# Designing an antibody against an Nlp family regulator

The target is an Nlp family transcriptional regulator from Rhodospirillales.

Target sequence: MALANQHPEDVKAAVRKTGITLTALGIRAGIPGATVRKCLYTPCPKGNRVVADYLGLDLFALWPEWYDRDGNRLSSRSRKTSAARSAGHRQKAAAA

Starting antibody Fv, with heavy (H:) and light (L:) chains each numbered sequentially: VH: EVQLVESGGGLVQPGKSLKLSCEASGFTFSNNAMHWVRQAPGRGLESVAYINYDGSNTKYADAVKGRFTVSRDNAKNLLFLQMNILKSEDTAMYYCARHSAGLAYWGQGTMVTVSS VL: DIQMTQSPSSLPASLGDRVTINCQASQDVLGMLNWYQQKPGKAPKLLIYYANNLNDGVPSRFSGSGSGRDSSFTISSLESEDIGSYYCQQSNGLLYTFGPGTKLEIK

Backbone model:
């Protein structure tokens, strides 16, 4: 069974339904709004944690292609239940 | 291995205070949100509190809002639950649990008995 | 707050039976519903996460399904070690909530 990342528009909508913008969320967390937006498309642990925490969801719930069940960044060699169908951004996290 | 060990439970009188601790090991505590969950004797599970990875966001069950405070010390791998103005209905086994896809990691609990 | 209901509250069953426990949330939980087993005197054990995923080490006779507000948990063939209480729990809200539980007993 393959798990896929939430679509960026679904994540944006989830945040907006709580009454704030992604920019406001960035200000609250002390990170640029651009970082909050970009983290929906590519792994960015700081932005990803801010969004997940705000929504009350773990990183795996939102981005199972990028994080394991414990919230650790996946490497290209340590993918677990993530299918090979996901976009290949894992090289950016190889140093982690 | 992930380990969570609660402590600080005991017998207290109504209206008094008690502070619970949970010591975490085997994972990077500061990367993980945490939960307190309780269970009254013979009853079901009830979530008490949530705290995010750095303590900047907390949530509470309605039954404990204004009386309980969850906090954490990431340098010491400790999670806390300060319980004020205790009531008999707060009598329960209190568990800490690590936030993950489903709550997969639980301590063994510490018992709190509130009785006159 | 998301309220959870669970049925039945008590379930006597015979070894080898197929048993099903149902759970309903007060609003859509987007498949973020989990199932736990609890033995007396022990912490709960996660069996199923996100509606239909088996946690590591959980036997294949356990399964889950669900969509929207509704979820079910099934044991395909009851074994004696399955006695205990079962809880559903939603993880789509800001504060997680549990169902009231189902006590599974061998009759």
């Amino acid at each position: 069974m393959a798990l896929a990342n939430q679509h960026p528009e679904d994540v944006k909508a989830a945040v907006r339904k709580t009454g704030i913008t992604l920019t406001a969320l960035g200000i609250r967390a002390g990170i640029p709004g651009a970082t909050v937006r970009k983290c929906l498309y590519t792994p960015c642990p700081k932005g990803n944690r801010v969004v997940a925490d705000y929504l009350g969801l773990d990183l795996f719930a939102l981005w199972p292609e990028w994080y394991d069940r414990d919230g650790n960044r996946l490497s290209s060699r340590s993918r677990k239940t993530s299918a090979a169908r996901s976009a290949g951004h894992r090289q950016k996290a190889a140093a982690a | 291995e992930v380990q969570l060990v609660e402590s600080g439970g005991g017998l207290v009188q109504p209206g008094k205070s008690l502070k619970l601790s949970c010591e975490a090991s085997g994972f990077t505590f500061s990367n993980n949100a945490m939960h307190w969950v309780r269970q009254a004797p013979g009853r079901g599970l009830e979530s008490v509190a949530y705290i995010n990875y750095d303590g900047s966001n907390t949530k509470y069950a309605d039954a404990v809002k204004g009386r309980f405070t969850v906090s954490r010390d990431n340098a010491k791998n400790l999670l806390f639950l300060q319980m004020n103005i205790l009531k008999s209905e707060d009598t329960a086994m209190y568990y800490c649990a690590r936030h993950s896809a489903g709550l997969a990691y639980w301590g063994q609990g510490t018992m709190v008995t509130v009785s006159s | 707050d998301i309220q959870m209901t669970q049925s039945p509250s008590s379930l006597p069953a015979s070894l080898g039976d197929r048993v099903t426990i149902n759970c309903q949330a007060s609003q859509d939980v987007l498949g973020m519903l989990n199932w736990y087993q609890q033995k007396p005197g022990k912490a709960p054990k996660l069996l199923i996460y996100y509606a239909n995923n088996l946690n590591d080490g959980v036997p294949s006779r356990f399964s889950g399904s669900g969509s929207g507000r509704d979820s079910s948990f099934t044991i395909s063939s009851l074994e004696s070690e399955d006695i205990g209480s079962y809880y559903c729990q939603q993880s789509n809200g800001l504060l997680y909530t549990f169902g009231p539980g189902t006590k599974l007993e061998i009759k």

All structures and binding changes here come from computer prediction, not laboratory measurement.

## Around the heavy-chain loops

H:His99, in CDR-H3, rests against target Asp58. What's the predicted binding outcome of asparagine in its place?

Result: An improvement, making this variant the parent sequence. Asparagine hydrogen-bonds to Asp58, which may suit a carboxylate better than simple packing. The pose also shifts, linking H:Ser100 to target Arg69 while hydrogen bonds to Arg49 and Asp53 are lost.

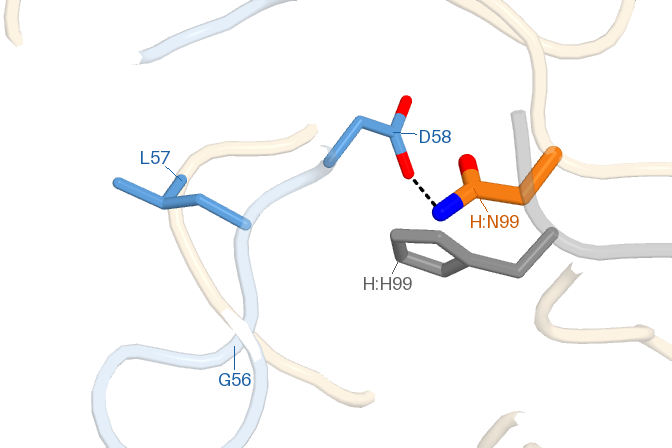
Asparagine in place of H:His99 near target Leu57 and Asp58, with the old side chain gray, the new one orange and target residues blue. Here and below, any dashes link polar atoms that lie close in one sampled model; the description keeps to bonds found in a majority of the models.

H:Asn52 packs and hydrogen-bonds with target Asp53, L:Leu30 has no lasting contact, and L:Asn53 grazes target Leu3. What happens to modelled binding when they become histidine, glutamate and tyrosine, respectively?

Result: Binding probably deteriorates sharply, and the parent sequence stays. No reliable complex emerges, and no single substitution can be blamed.

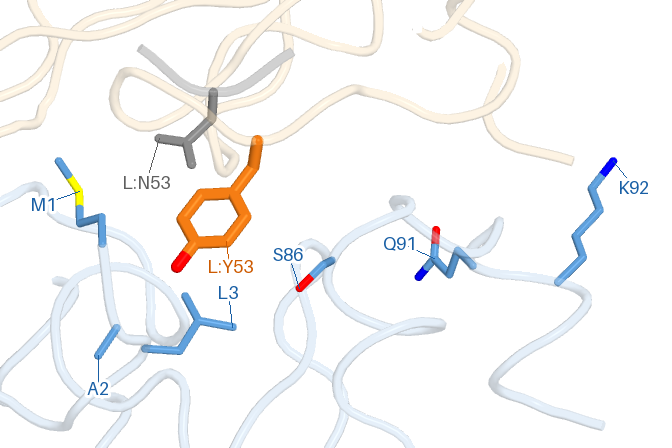
Tyrosine in place of L:Asn53, with target Met1, Leu3 and Lys92.

H:Asn32, in CDR-H1, only brushes target Asp70. How does predicted affinity change with leucine there?

Result: It rises, and leucine is kept. It packs against Asp70, while H:Asn31 and H:Arg98 gain hydrogen bonds to the backbone of that target loop. The nonpolar side chain may help seat the loop against these polar neighbours.

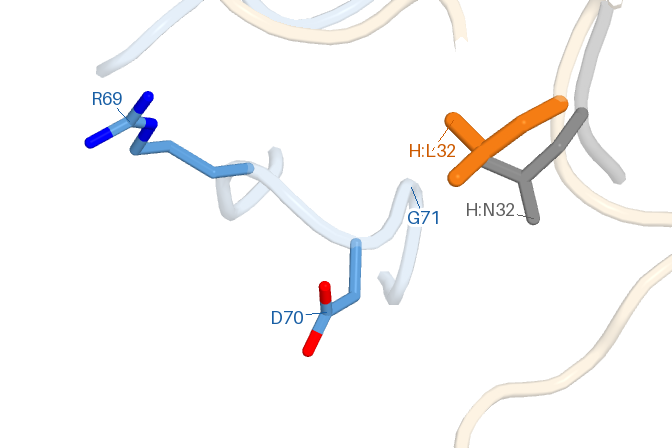
Leucine in place of H:Asn32, with target Arg69, Asp70 and Gly71.

H:Ala101 lies against target Phe60 and Arg69, its backbone hydrogen-bonded to Asp58. What is the expected affinity change with glutamate here?

Result: A large decrease, so alanine stays. The model finds no convincing pose, perhaps because a longer side chain cannot fit where the backbone approaches the target so closely.

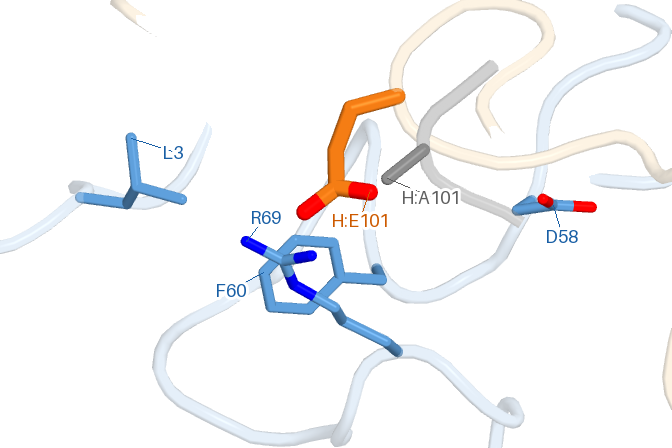
Glutamate in place of H:Ala101, with target Asp58, Phe60 and Arg69.

Next to that alanine, H:Ser100 hydrogen-bonds to the backbone of target Arg69, while L:Tyr96 skims target Gly56. What's the predicted outcome of tyrosine in place of H:Ser100, arginine in place of H:Ala101 and histidine in place of L:Tyr96?

Result: A steep reduction, with no dependable pose, and none is kept. Crowding in CDR-H3 is plausible, but the effects cannot be separated.

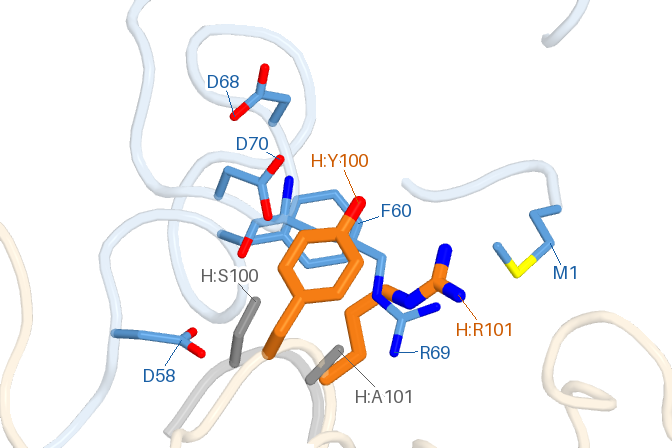
Tyrosine at H:100 and arginine at H:101, laid onto the parent's pose, with target Asp58, Phe60 and Arg69.

## The light-chain side

L:Leu94, in CDR-L3, scarcely reaches target Leu55. What happens to modelled binding when the binder carries asparagine instead?

Result: Binding probably improves, and asparagine joins the parent sequence. It makes no persistent target contact in this variant, so the contacts leave the gain unexplained.

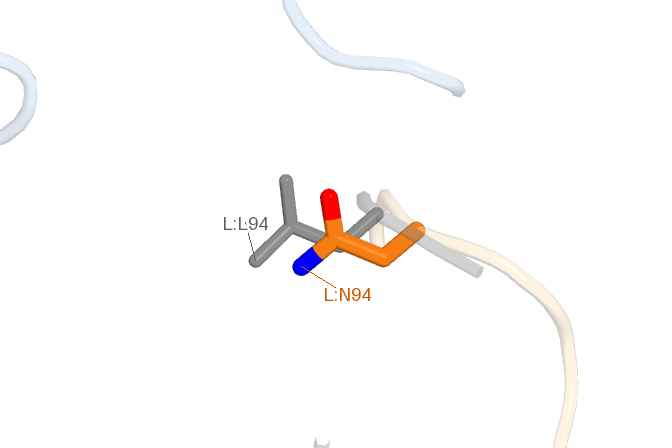
Asparagine in place of L:Leu94, with no target residue near enough to draw.

L:Ser91 lightly touches target Leu57. How does predicted affinity respond to phenylalanine in its place?

Result: It falls, so serine remains. The ring packs against Leu57, but L:Tyr49 and H:Ala101 lose interactions with target Arg69, and L:Tyr50 leaves Phe60. The added bulk seems to disturb more than it contributes.

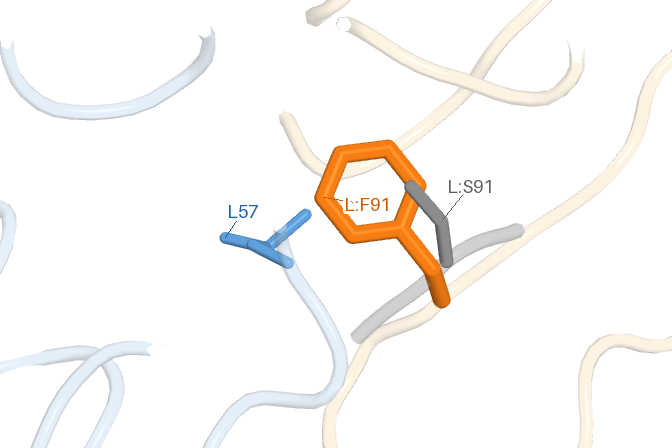
Phenylalanine in place of L:Ser91 near target Leu57, with the old binder laid onto the new pose.

The framework residue L:Tyr49 leans on target Arg69. What affinity change is expected for the tryptophan variant?

Result: A decrease, and tyrosine stays. Tryptophan meets target Leu3 and Phe60 instead of Arg69, and L:Met32 comes away from Ala61. Tyrosine's smaller ring apparently fits better beside the arginine.

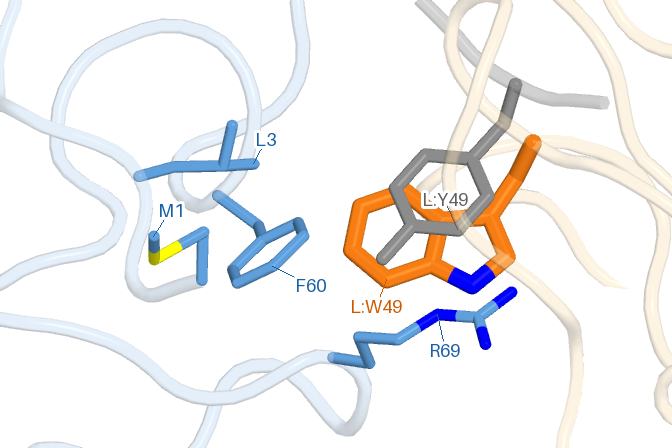
Tryptophan in place of L:Tyr49, with target Leu3, Phe60 and Arg69.

## CDR-H2 and the facing helix

H:Tyr53 packs against target Arg49. What's the predicted binding outcome of arginine in its place?

Result: A reduction, so the parent sequence is unchanged. Arginine forms a salt bridge with target Asp53 but brings positive charge close to Arg49, and H:Asn31 loses hydrogen bonds to Arg49 and Asp70. These costs likely outweigh the bridge.

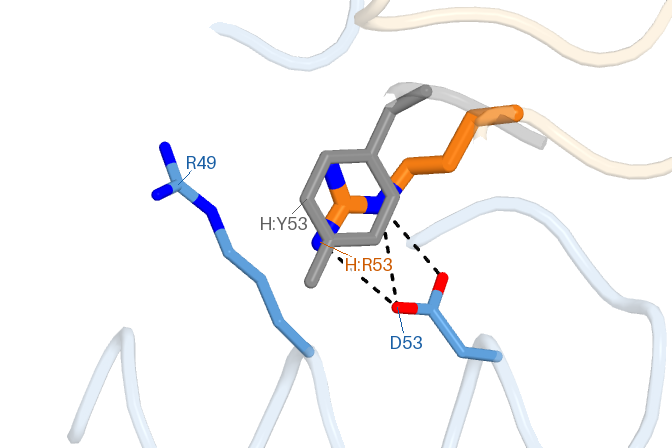
Arginine in place of H:Tyr53, with target Arg49 and Asp53.

H:Asn57 just reaches target Asp53. What happens to modelled binding with aspartate at H:57?

Result: Binding probably deteriorates, and asparagine is retained. The pose moves, and the new carboxylate lies near that of Asp53. Since the side chain barely changes shape, repulsion is the likely cause.

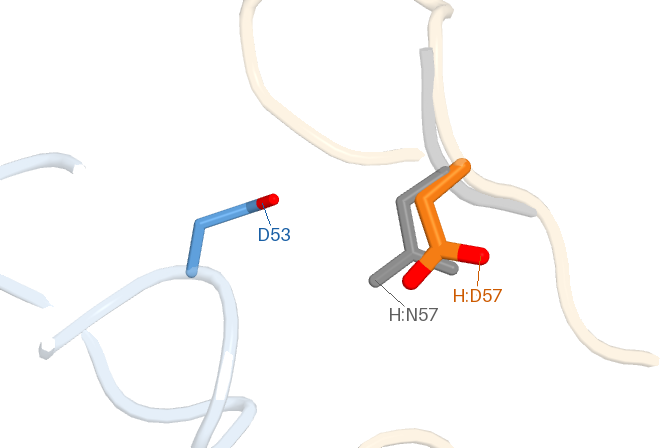
Aspartate in place of H:Asn57, with target Asp53.

## CDR-H1 and the light-chain rim

H:Thr28 grazes target Asn72, L:Leu30 has no regular partner, and L:Gly93 skims target Leu55, Gly56 and Leu57. How does predicted affinity change with lysine at H:28 and serine at both light-chain positions?

Result: It rises, and all three enter the parent sequence. L:Ser93 brushes Gly56 and the others make no stable contact, so the interface offers no clear explanation and none earns individual credit.

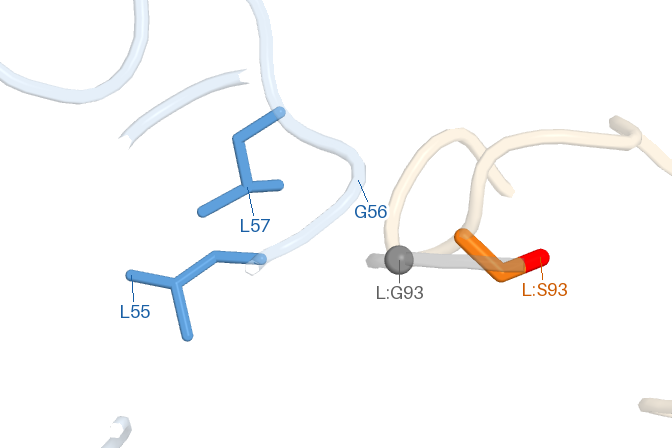
Serine in place of L:Gly93, with target Leu55, Gly56 and Leu57.

H:Asn31 hydrogen-bonds to target Arg49, Asn72 and the backbone of Asp70 and Gly71. L:Tyr50 packs against target Phe60 and Ala61, bonding to the latter's backbone, while L:Leu54 has no consistent contact. What affinity change is expected when they become arginine, glutamine and phenylalanine, respectively?

Result: A large decrease, and none is adopted. In a shifted pose, H:Arg31 sits near the like-charged Arg49, L:Gln50 hardly reaches Ala61, and L:Phe54 meets target Arg90 and Lys92. Repulsion and lost aromatic packing may both contribute.

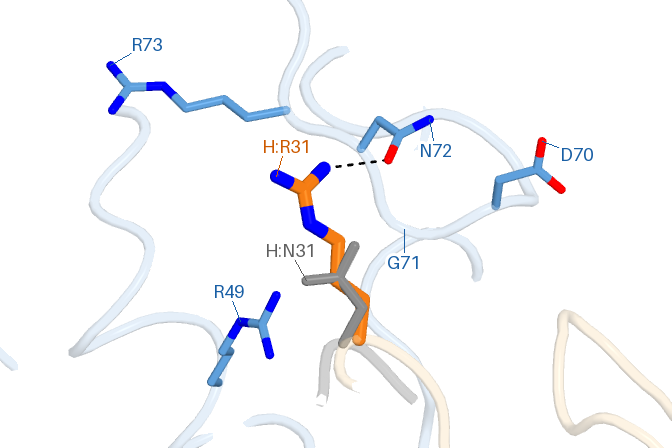
Arginine in place of H:Asn31, with target Arg49, Asp70, Gly71 and Asn72.

What's the predicted outcome of arginine alone in place of H:Asn31, which links target Arg49 to the Asp70–Asn72 loop?

Result: A reduction, so asparagine stays. Arginine still bonds to Asn72, but gives up the other hydrogen bonds and faces Arg49's positive charge. The milder drop suggests that the light-chain substitutions added to the previous loss.

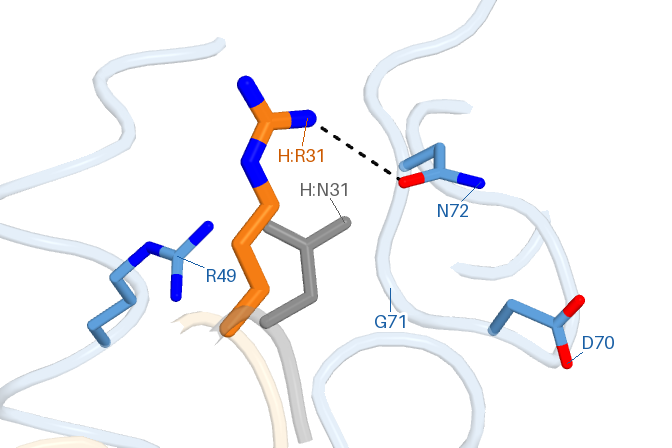
Arginine alone in place of H:Asn31, with target Arg49, Asp70, Gly71 and Asn72.

L:Leu54, in CDR-L2, makes no sustained contact with the target. What happens to modelled binding with threonine there?

Result: Binding probably stays level, and the parent sequence keeps leucine. Threonine finds no partner either, which likely explains the indifference.

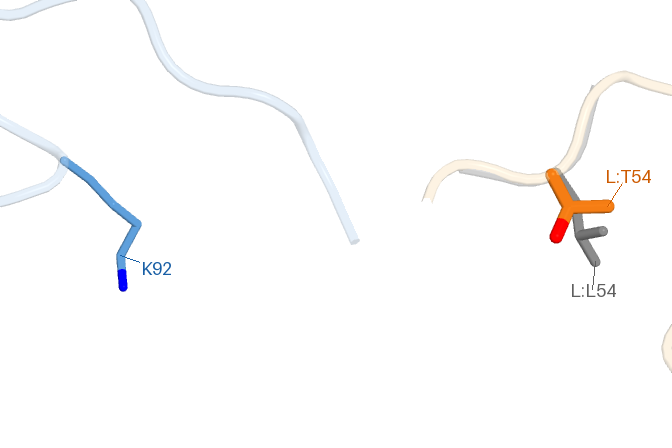
Threonine in place of L:Leu54, with target Lys92.

## CDR-H3 and the Asp58–Asp70 stretch

H:Ala101 now makes backbone hydrogen bonds to target Asp58 and Arg69 while nestling against Phe60 and Arg69. How does predicted affinity change with leucine in its place?

Result: It falls steeply, so alanine remains. Leucine touches Phe60 and Ala61, but the pose shifts and those hydrogen bonds disappear. With acidic, basic and nonpolar replacements all faring poorly (arginine only in combination), size looks like the common problem.

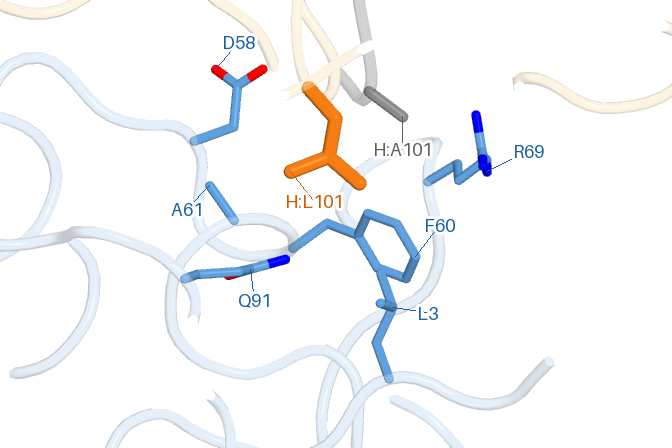
Leucine in place of H:Ala101, with target Asp58, Phe60, Ala61 and Arg69.

H:Arg98 packs and forms a salt bridge with target Asp70, and hydrogen-bonds to the Arg69 backbone. What is the expected affinity change for the serine variant?

Result: A large decrease, and arginine stays. Serine has no enduring contact, and the pose rearranges. H:Ser100 picks up a hydrogen bond to Asp70, apparently a poor substitute for the charge pair.

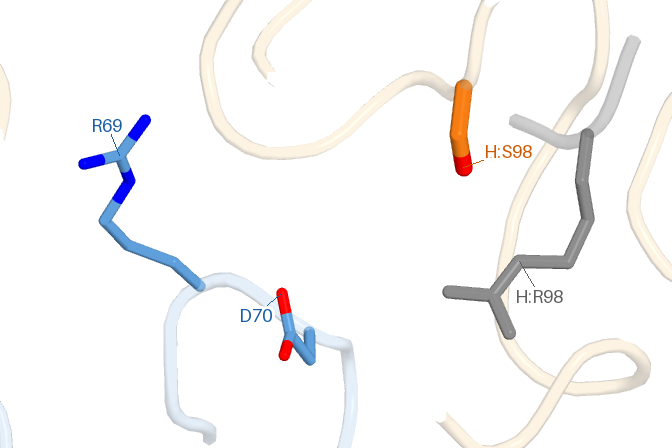
Serine in place of H:Arg98, with target Arg69 and Asp70.

## The whole interface

The best design carries H:Lys28, H:Leu32, H:Asn99, L:Ser30, L:Ser93 and L:Asn94. It is predicted to bind far better than the starting antibody, with a confidently modelled interface.

Its sequence: VH: EVQLVESGGGLVQPGKSLKLSCEASGFKFSNLAMHWVRQAPGRGLESVAYINYDGSNTKYADAVKGRFTVSRDNAKNLLFLQMNILKSEDTAMYYCARNSAGLAYWGQGTMVTVSS VL: DIQMTQSPSSLPASLGDRVTINCQASQDVSGMLNWYQQKPGKAPKLLIYYANNLNDGVPSRFSGSGSGRDSSFTISSLESEDIGSYYCQQSNSNLYTFGPGTKLEIK

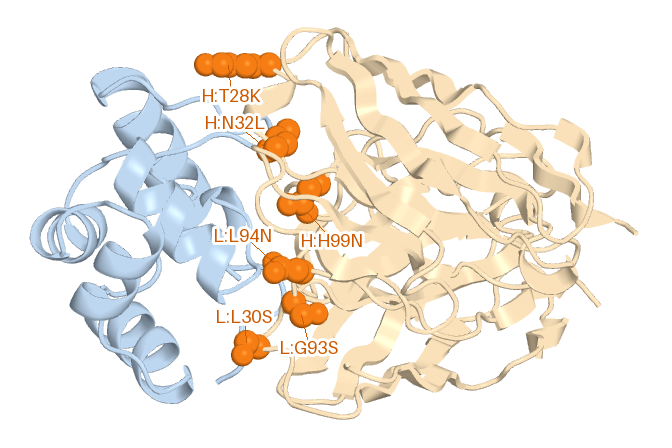
The final complex, with the target pale blue, the binder pale orange and side chains that differ from the start as orange spheres.

The predictions favor a close grip on target Asp58 and the Arg69–Asn72 loop: arginine at H:98 to pair with Asp70, leucine at H:32 to pack against it, and asparagine at H:31 to link the loop with Arg49. Small residues at H:100 and H:101 appear to let the backbone reach Asp58. Asparagine is preferred to histidine at H:99, although its bond to Asp58 does not persist in the final model.

On the flanks, the favored design offers neutral hydrogen-bonding asparagines at H:52 and H:57 to target Asp53, and tyrosines at H:53, L:49 and L:50 to Arg49, Arg69 and Phe60, respectively. The predictions weigh against positive charge near Arg49, negative charge near Asp53, and extra bulk at H:101, L:49 or L:91, even where the substitution creates a new contact.